Scientist: A threonine at the end of a helix marks this site, its backbone hydrogen-bonded by two side chains of our nanobody. It belongs to a STAS domain-containing protein from Streptomyces.

The target sequence is MTGEDRTGQVACTRTDDGHSFYRGPGDADVFRQPTGPDGTARVRASGEFDMESVSGLVQALADARDEGATRVMLDLSGVTFGDSTFLNVLIRTHRSGELVLVGDSPRHLRKLFELTGTEHLFRHVRTS

The starting nanobody is EVQLVESGGGLVQAGGSLRLSCVASGITIGGNILAWYRQPPGNERDWVATILDDITLYADSVKGRFTVSRDNAKNTLYLQMNSLEPEDTATYYCWDDQKNIWGQGTLVTVSS

Structure prediction before any mutation:
């Protein structure tokens, strides 16, 4: 255990195959693959993301950009809840570089995107 | 109970300006995702603008002419509409994502 959450701090560990795992407060987990030679970082988020729990996702996306990622492919299929803070992170990531949402986003996130007018802001690629 | 109430609509000539207000009661709008929609006569409700913290987003048809903002102390969402055109004629609604509620709407008519 890399430490307890004291103020929403992120515990980050590197797996045997070089991936990074970010555990924020609660069950908000983020898994990041190393940025590939084409500049693509693949990130997968699972759990609930709000103001209290979003820090792992923020750190994972920041780390990807620090590695030189020009494109982030973000899998949201495991996200069970996302609010305004979560959406803010996605929008900021979109504005800072290429963001692609991969896989099937859960219904509640699709509805959030539709109602906020952000559905067409993000590029979506399904993993059929 | 929880309500959103729009005001500020009316008749204005093309090229004119209007400022719409949406006052929230029963909820605190700070930190929420808030949006403006409009429904032209005989048409479906279309997204206009969204505000999320300090982030603002706009439909292409209104970029550069409309500005969304809010005043958390007054629990009020605003839409400043400049350079209005007849195509902007619609009933304008505000929406809050936390409670998934809509206001009753305020009619804007832009005459040529």

How do they meet?

Colleague: All structures and binding changes here come from computer predictions, not measurements. Numbering runs sequentially along each chain, without an antibody scheme. That threonine is target T116, held by binder W47 and T50. Binder Y37 bonds to the backbone of target L115, and W95 lies against both L115 and T116. CDR2 covers a target helix carrying S84, L87, N88, I91 and R92. Each candidate is compared with the template, our best design so far.

Scientist: Should N32D/N100D be avoided?

Colleague: Yes, on this template predicted binding drops sharply. Neither binder asparagine, in CDR1 and CDR3 respectively, has a steady target contact, yet with both made acidic the model cannot place the nanobody reliably. The contacts don't explain why.

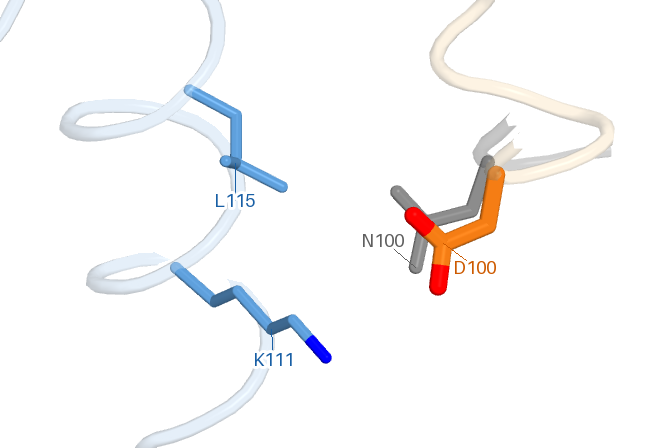
N100D near target K111 and L115, with the old side chain gray, the new one orange and target residues blue. Dashes in these pictures mark polar contacts in a single prediction; the text follows the consensus of the predictions, so the two can differ.

Scientist: Does T50L/N100D strengthen the hold on the target?

Colleague: No, predicted binding gets much weaker, with no dependable pose. Binder T50, in CDR2, nestles against target T116 and hydrogen-bonds to its backbone. Leucine is larger and lacks the hydroxyl, a plausible cause, though N100D comes along too.

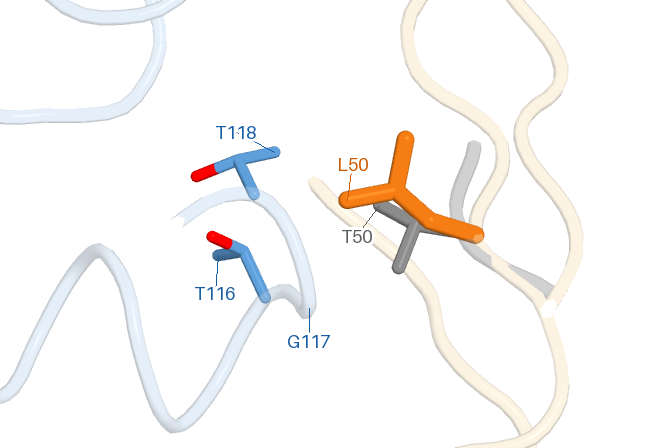
T50L beside target T116, G117 and T118.

Scientist: Does I33V/A35R/T50V gain or lose affinity?

Colleague: It loses a great deal of predicted affinity, and its placement is uncertain. In CDR1, I33 rests against target S84 and T116, while A35 just grazes L115. The changes shorten the first, put a long charged chain at the second and remove the hydroxyl at binder position 50. Any of these could matter.

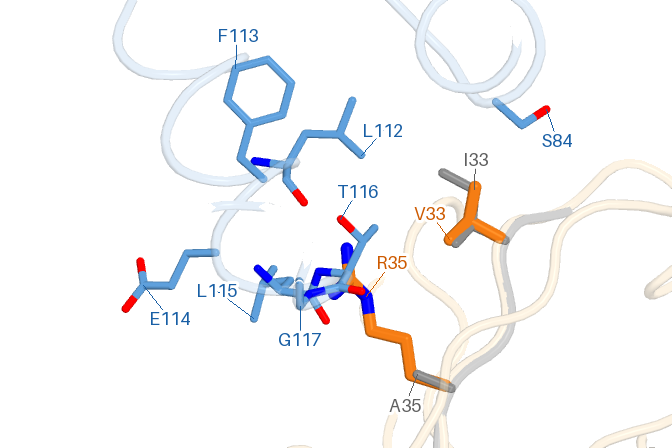
I33V and A35R laid onto the earlier pose, near target S84, L115 and T116.

Scientist: L52V/I55Y/L57I would impair recognition of the target. True?

Colleague: True, recognition is predicted to suffer badly, and no convincing complex emerges. All three lie in CDR2. L52 covers target S84, L87 and N88, I55 meets I91, and L57 only brushes the surface around I91. Tyrosine may be too bulky at 55, but this candidate cannot separate the changes.

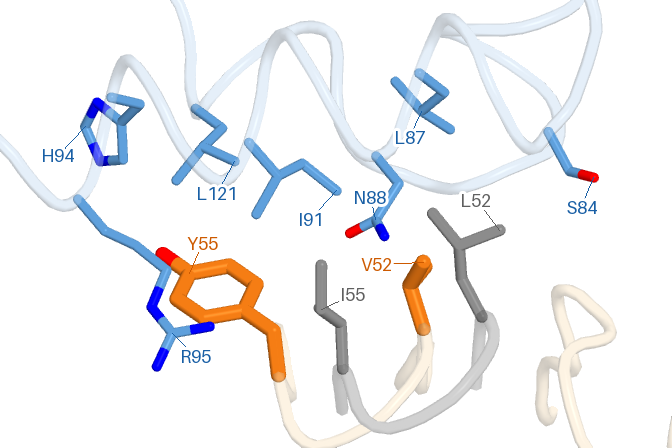
I55Y and L52V facing target L87, N88, I91 and R95.

Scientist: What does G31L/I55S/W95V do to binding?

Colleague: It severely impairs predicted binding, leaving the pose unresolved. G31, in CDR1, bonds through its backbone to target S84, and leucine restricts that backbone's freedom. Shrinking I55 and CDR3's W95 probably also strips hydrophobic cover from target I91, L115 and T116.

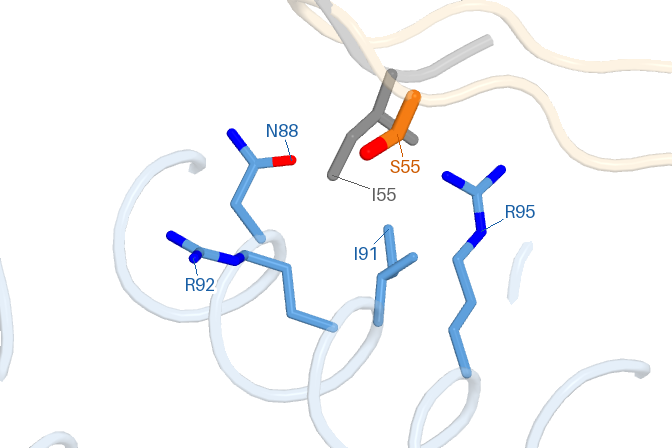
I55S near target N88, I91, R92 and R95.

Scientist: Should G31N/N32D/L52V be avoided?

Colleague: Here, yes: predicted binding falls steeply and no trustworthy pose remains. The candidate alters the CDR1 stretch that bonds to target S84 while trimming the CDR2 leucine over S84, L87 and N88. These are modest changes, and the old contacts don't account for so large a loss. The starting design remains the template.

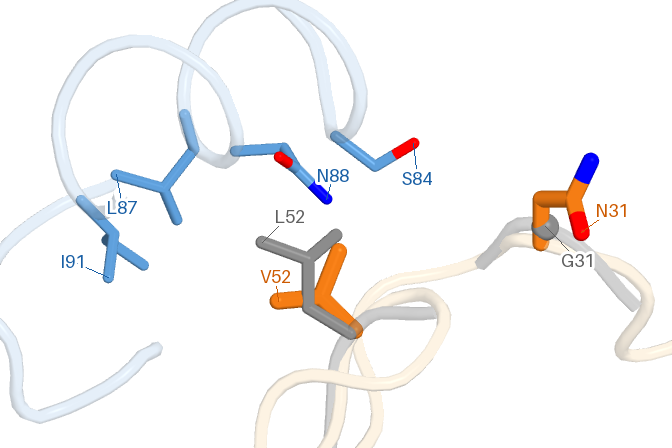
L52V and G31N laid onto the earlier pose, with target S84, L87, N88 and I91.

Scientist: Does L52V/D53L/D97H strengthen the hold?

Colleague: Yes, it strengthens predicted binding. V52 keeps the leucine's contacts, adds target I91 and makes a backbone hydrogen bond to N88. L53 trades the aspartate's hydrogen bond to N88 for packing against S84 and N88. In CDR3, H97 settles against target L112, which the aspartate hardly reached. A snugger, less charged surface may suit this largely nonpolar site, though the credit is shared. This becomes the template.

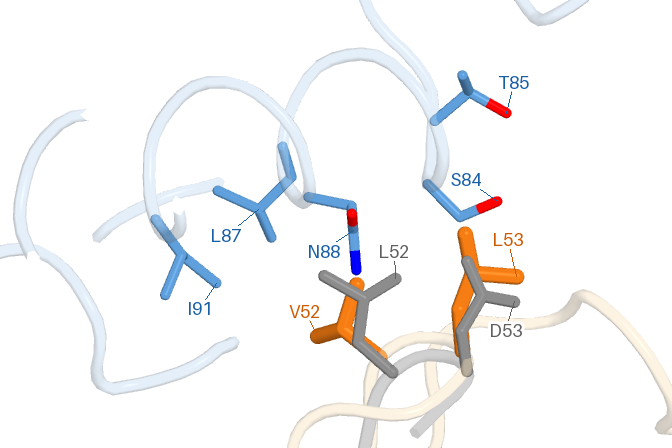
L52V and D53L against target S84, L87, N88 and I91.

Scientist: Does T50Q gain or lose affinity relative to that template?

Colleague: It loses heavily in the prediction, with no reliable docking. This lone change isolates the threonine that bonds to target T116's backbone. Glutamine can hydrogen-bond too, but it is longer. Since candidates with leucine or valine here also lose their pose, I infer that the spot needs both small size and a hydroxyl.

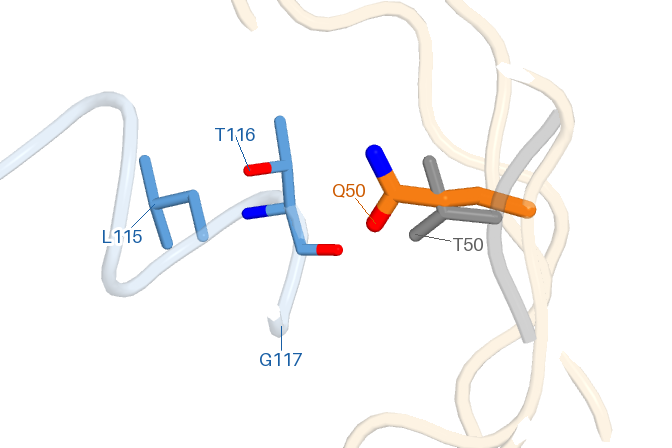
T50Q laid onto the earlier pose, beside target L115, T116 and G117.

Scientist: L53I/L57M would impair recognition. True?

Colleague: True, predicted recognition is poorer. I53 keeps target S84 and N88 and adds T85, while M57 keeps I91 and adds T118. Touching more residues need not mean fitting better. Methionine's flexibility might carry a cost, but the contacts don't explain the decline.

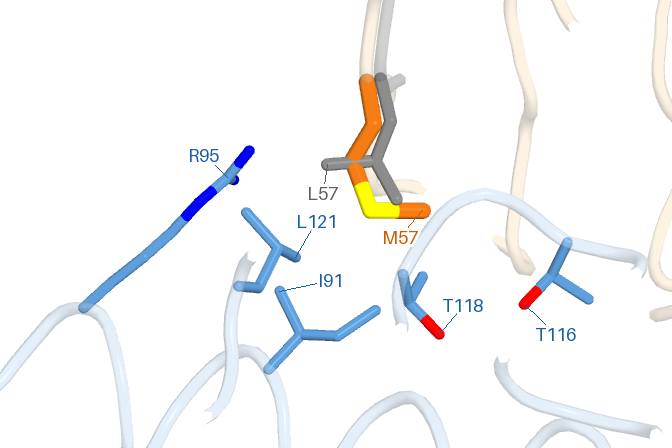
L57M near target I91, T118 and L121.

Scientist: What does V52L/H97Y do to binding?

Colleague: It impairs predicted binding. With leucine back at binder position 52, both the packing against target N88 and the backbone bond to it disappear. Y97 meets target L112 just as histidine does. That suggests the shorter valine seats CDR2 better, though the tyrosine may contribute to the loss.

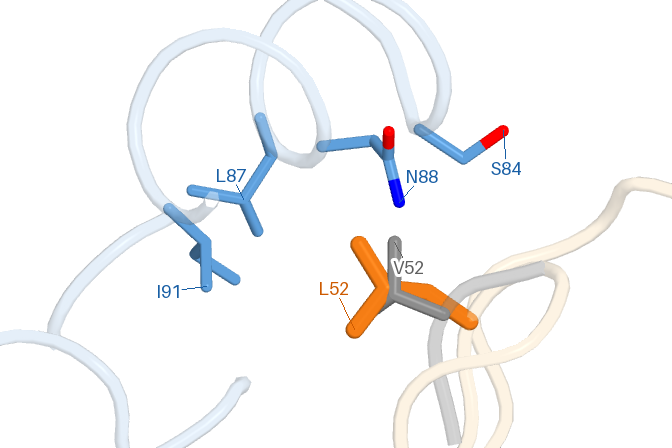
V52L facing target S84, L87, N88 and I91.

Scientist: Should I55L be avoided?

Colleague: Yes, predicted binding drops. Both side chains lie against target N88, I91 and R92, so the contacts offer no explanation. As the two are isomers, shape is the likely difference: isoleucine branches nearer the backbone and may fit this helix face better.

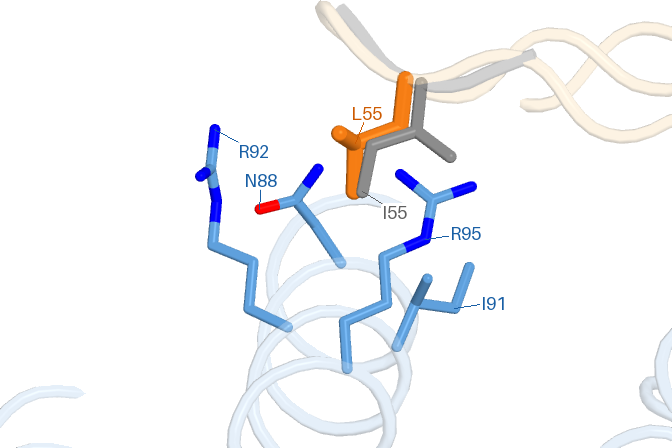
I55L beside target N88, I91 and R92.

Scientist: Does G31Y/L57P strengthen the hold?

Colleague: No, predicted binding gets far weaker, and the nanobody has no clear placement. Tyrosine puts a large ring where glycine's backbone bonds to target S84. Proline replaces a leucine touching target I91 and could distort the CDR2 backbone. Either might be responsible.

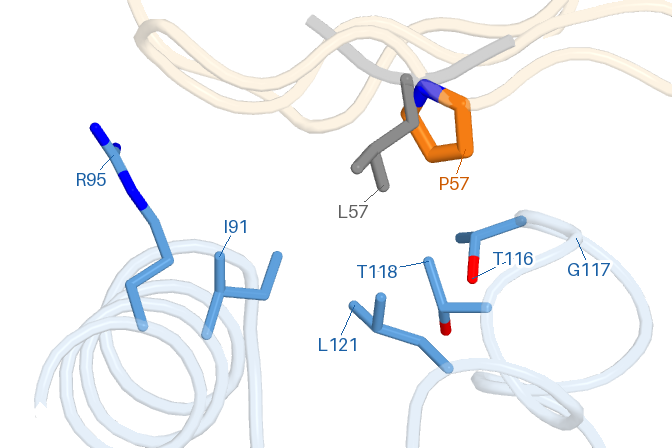
L57P near target I91, T118 and L121.

Scientist: Does N100D alone gain or lose affinity?

Colleague: It gains predicted affinity and becomes the template. Neither asparagine nor aspartate has a steady target contact here, so any reason is tentative, perhaps a longer-range attraction to the positive target K111. Its earlier appearances involve other changes and a different template, which shows how a group can hide a useful member.

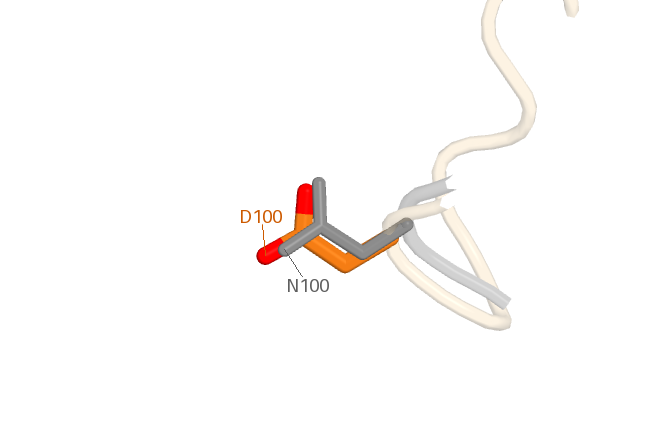
N100D, with no target residue close enough to be drawn.

Scientist: G31N/N32D/Q98R would impair recognition. True?

Colleague: Not true, recognition is predicted to improve. N31 preserves the backbone bond to target S84. D32 gives up a faint touch on S84, CDR3 position 98 has no steady contact before or after, and binder I55 loses its packing with target N88. Nothing there explains the gain. All three changes join the template, although the first two also appear in a candidate that fares badly, so context seems to matter.

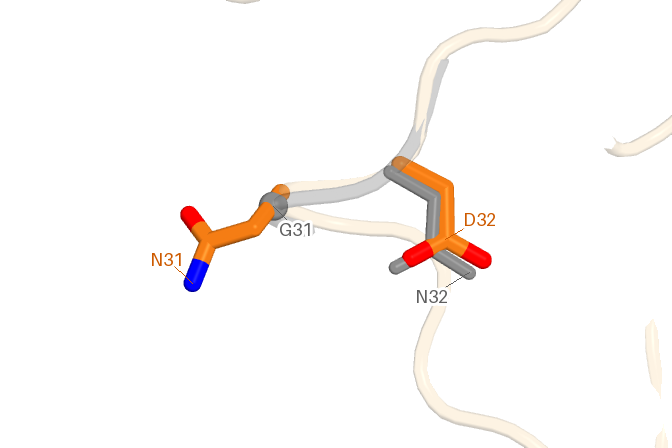
G31N and N32D, with no target residue near enough to show.

Scientist: What does V52W do to binding?

Colleague: It drastically impairs predicted binding, and no credible pose survives. Valine sits against target S84, L87 and N88, with its backbone bonded to N88. A tryptophan ring probably cannot fit there without pushing CDR2 off the helix.

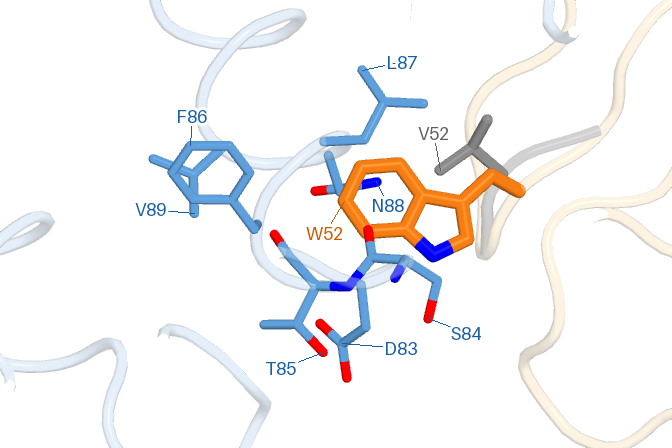
V52W laid onto the earlier pose, among target S84, T85, L87 and N88.

Scientist: Should V52Q/L57Y be avoided?

Colleague: Yes, predicted binding plunges and the arrangement becomes uncertain. Glutamine brings a longer, polar chain to valine's place beside the hydrophobic target L87. Tyrosine adds bulk where L57 only skims target I91, R95 and T118. The first looks more suspect, but neither is isolated.

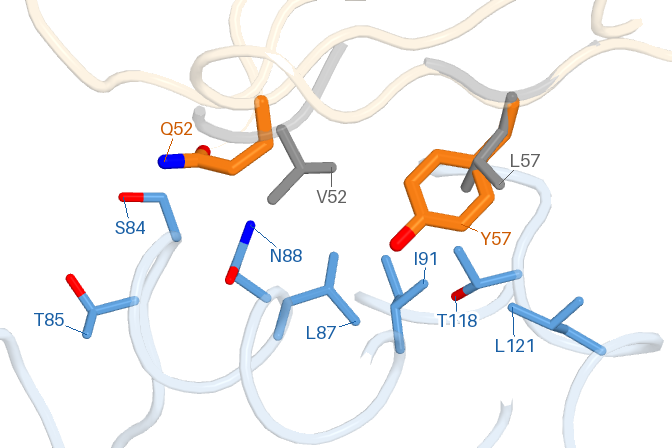
V52Q and L57Y laid onto the earlier pose, near target L87, N88, I91 and L121.

Scientist: Does N31T/I55W strengthen the hold?

Colleague: No, predicted binding gets much weaker. T31 keeps the backbone bond to target S84. W55 retains I91 and R92, reaches R95 and even hydrogen-bonds to N88. But binder V52 and D54 both lose their bonds to N88, and D54 loses its salt bridge with target R92. The big ring seems to win its contacts at its neighbours' expense, though N31T may share the blame.

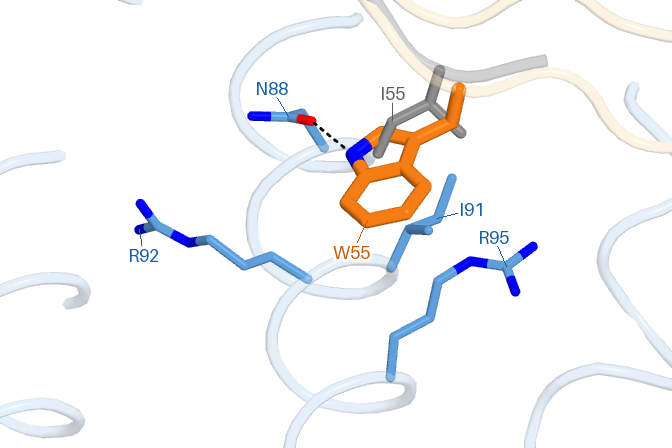
I55W against target N88, I91, R92 and R95.

Scientist: Does L53I/H97N gain or lose affinity?

Colleague: It gains predicted affinity and becomes the template. I53 covers target S84 and N88 as leucine does, while N97 has only a glancing contact with L112, less than histidine's. The contacts don't explain the gain, but close packing on target L112 appears dispensable. L53I also occurs in a losing pair, so I can't credit it alone.

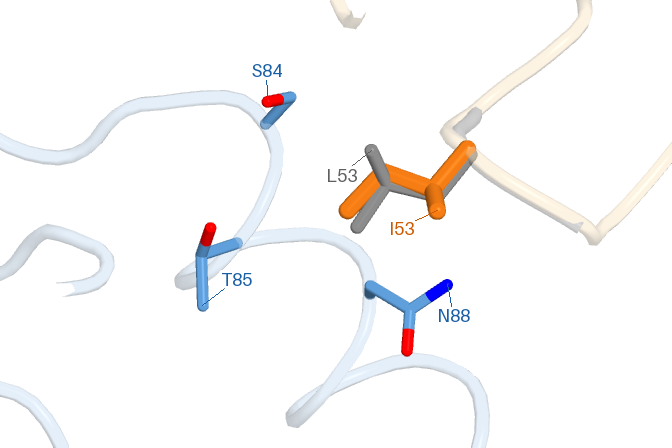
L53I beside target S84, T85 and N88.

Scientist: V52F/D100T would impair recognition. True?

Colleague: True, predicted recognition deteriorates greatly, without a stable placement. Phenylalanine likely crowds valine's spot against target S84, L87, N88 and I91, as tryptophan seems to. In this template, binder D100 forms a salt bridge with target K111, which neutral threonine cannot make. Both changes could hurt.

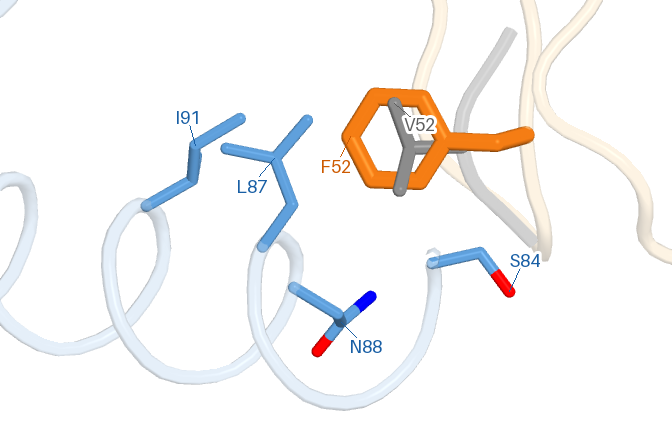
V52F facing target S84, L87, N88 and I91.

Scientist: Which design comes out best overall?

Colleague: The template carrying G31N/N32D/L52V/D53I/D97N/Q98R/N100D relative to the start. It is predicted to bind far better than the starting nanobody, with a confidently modelled interface.

Its sequence is EVQLVESGGGLVQAGGSLRLSCVASGITIGNDILAWYRQPPGNERDWVATIVIDITLYADSVKGRFTVSRDNAKNTLYLQMNSLEPEDTATYYCWDNRKDIWGQGTLVTVSS

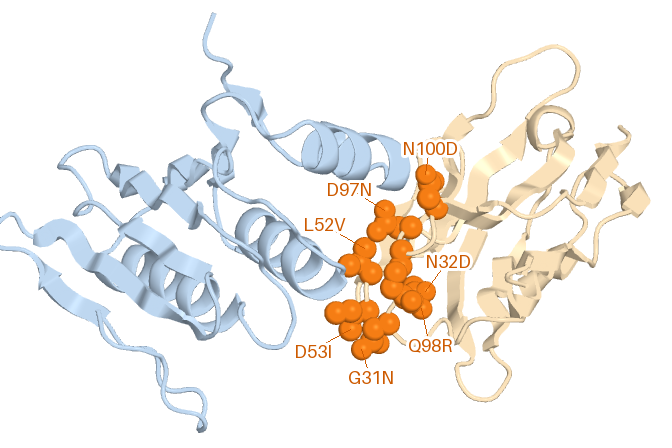
The whole final complex, with the target pale blue, the binder pale orange and side chains that differ from the start as orange spheres.

Scientist: What does this target want from a binder?

Colleague: The predictions favor covering two neighbouring patches. Around target L115 and T116, they keep binder Y37, W47 and a small, hydroxyl-bearing T50 bonded to the backbone, with I33 and W95 supplying nonpolar contact. Of these, only T50 is changed on its own.

Along the target helix from S84 to R92, they favor compact, branched hydrophobic side chains: valine at binder 52, isoleucine at 55, and isoleucine or leucine at 53. Nearby, binder L57 meets target L121. Polar links complete the fit, with the backbone of binder 31 bonding to target S84, D54 engaging target N88 and R92, and D100 pairing with target K111.

They disfavor replacing binder T50, putting aromatic rings at 52 or 55, and gaining contacts at the cost of the existing bonds to target N88 and R92.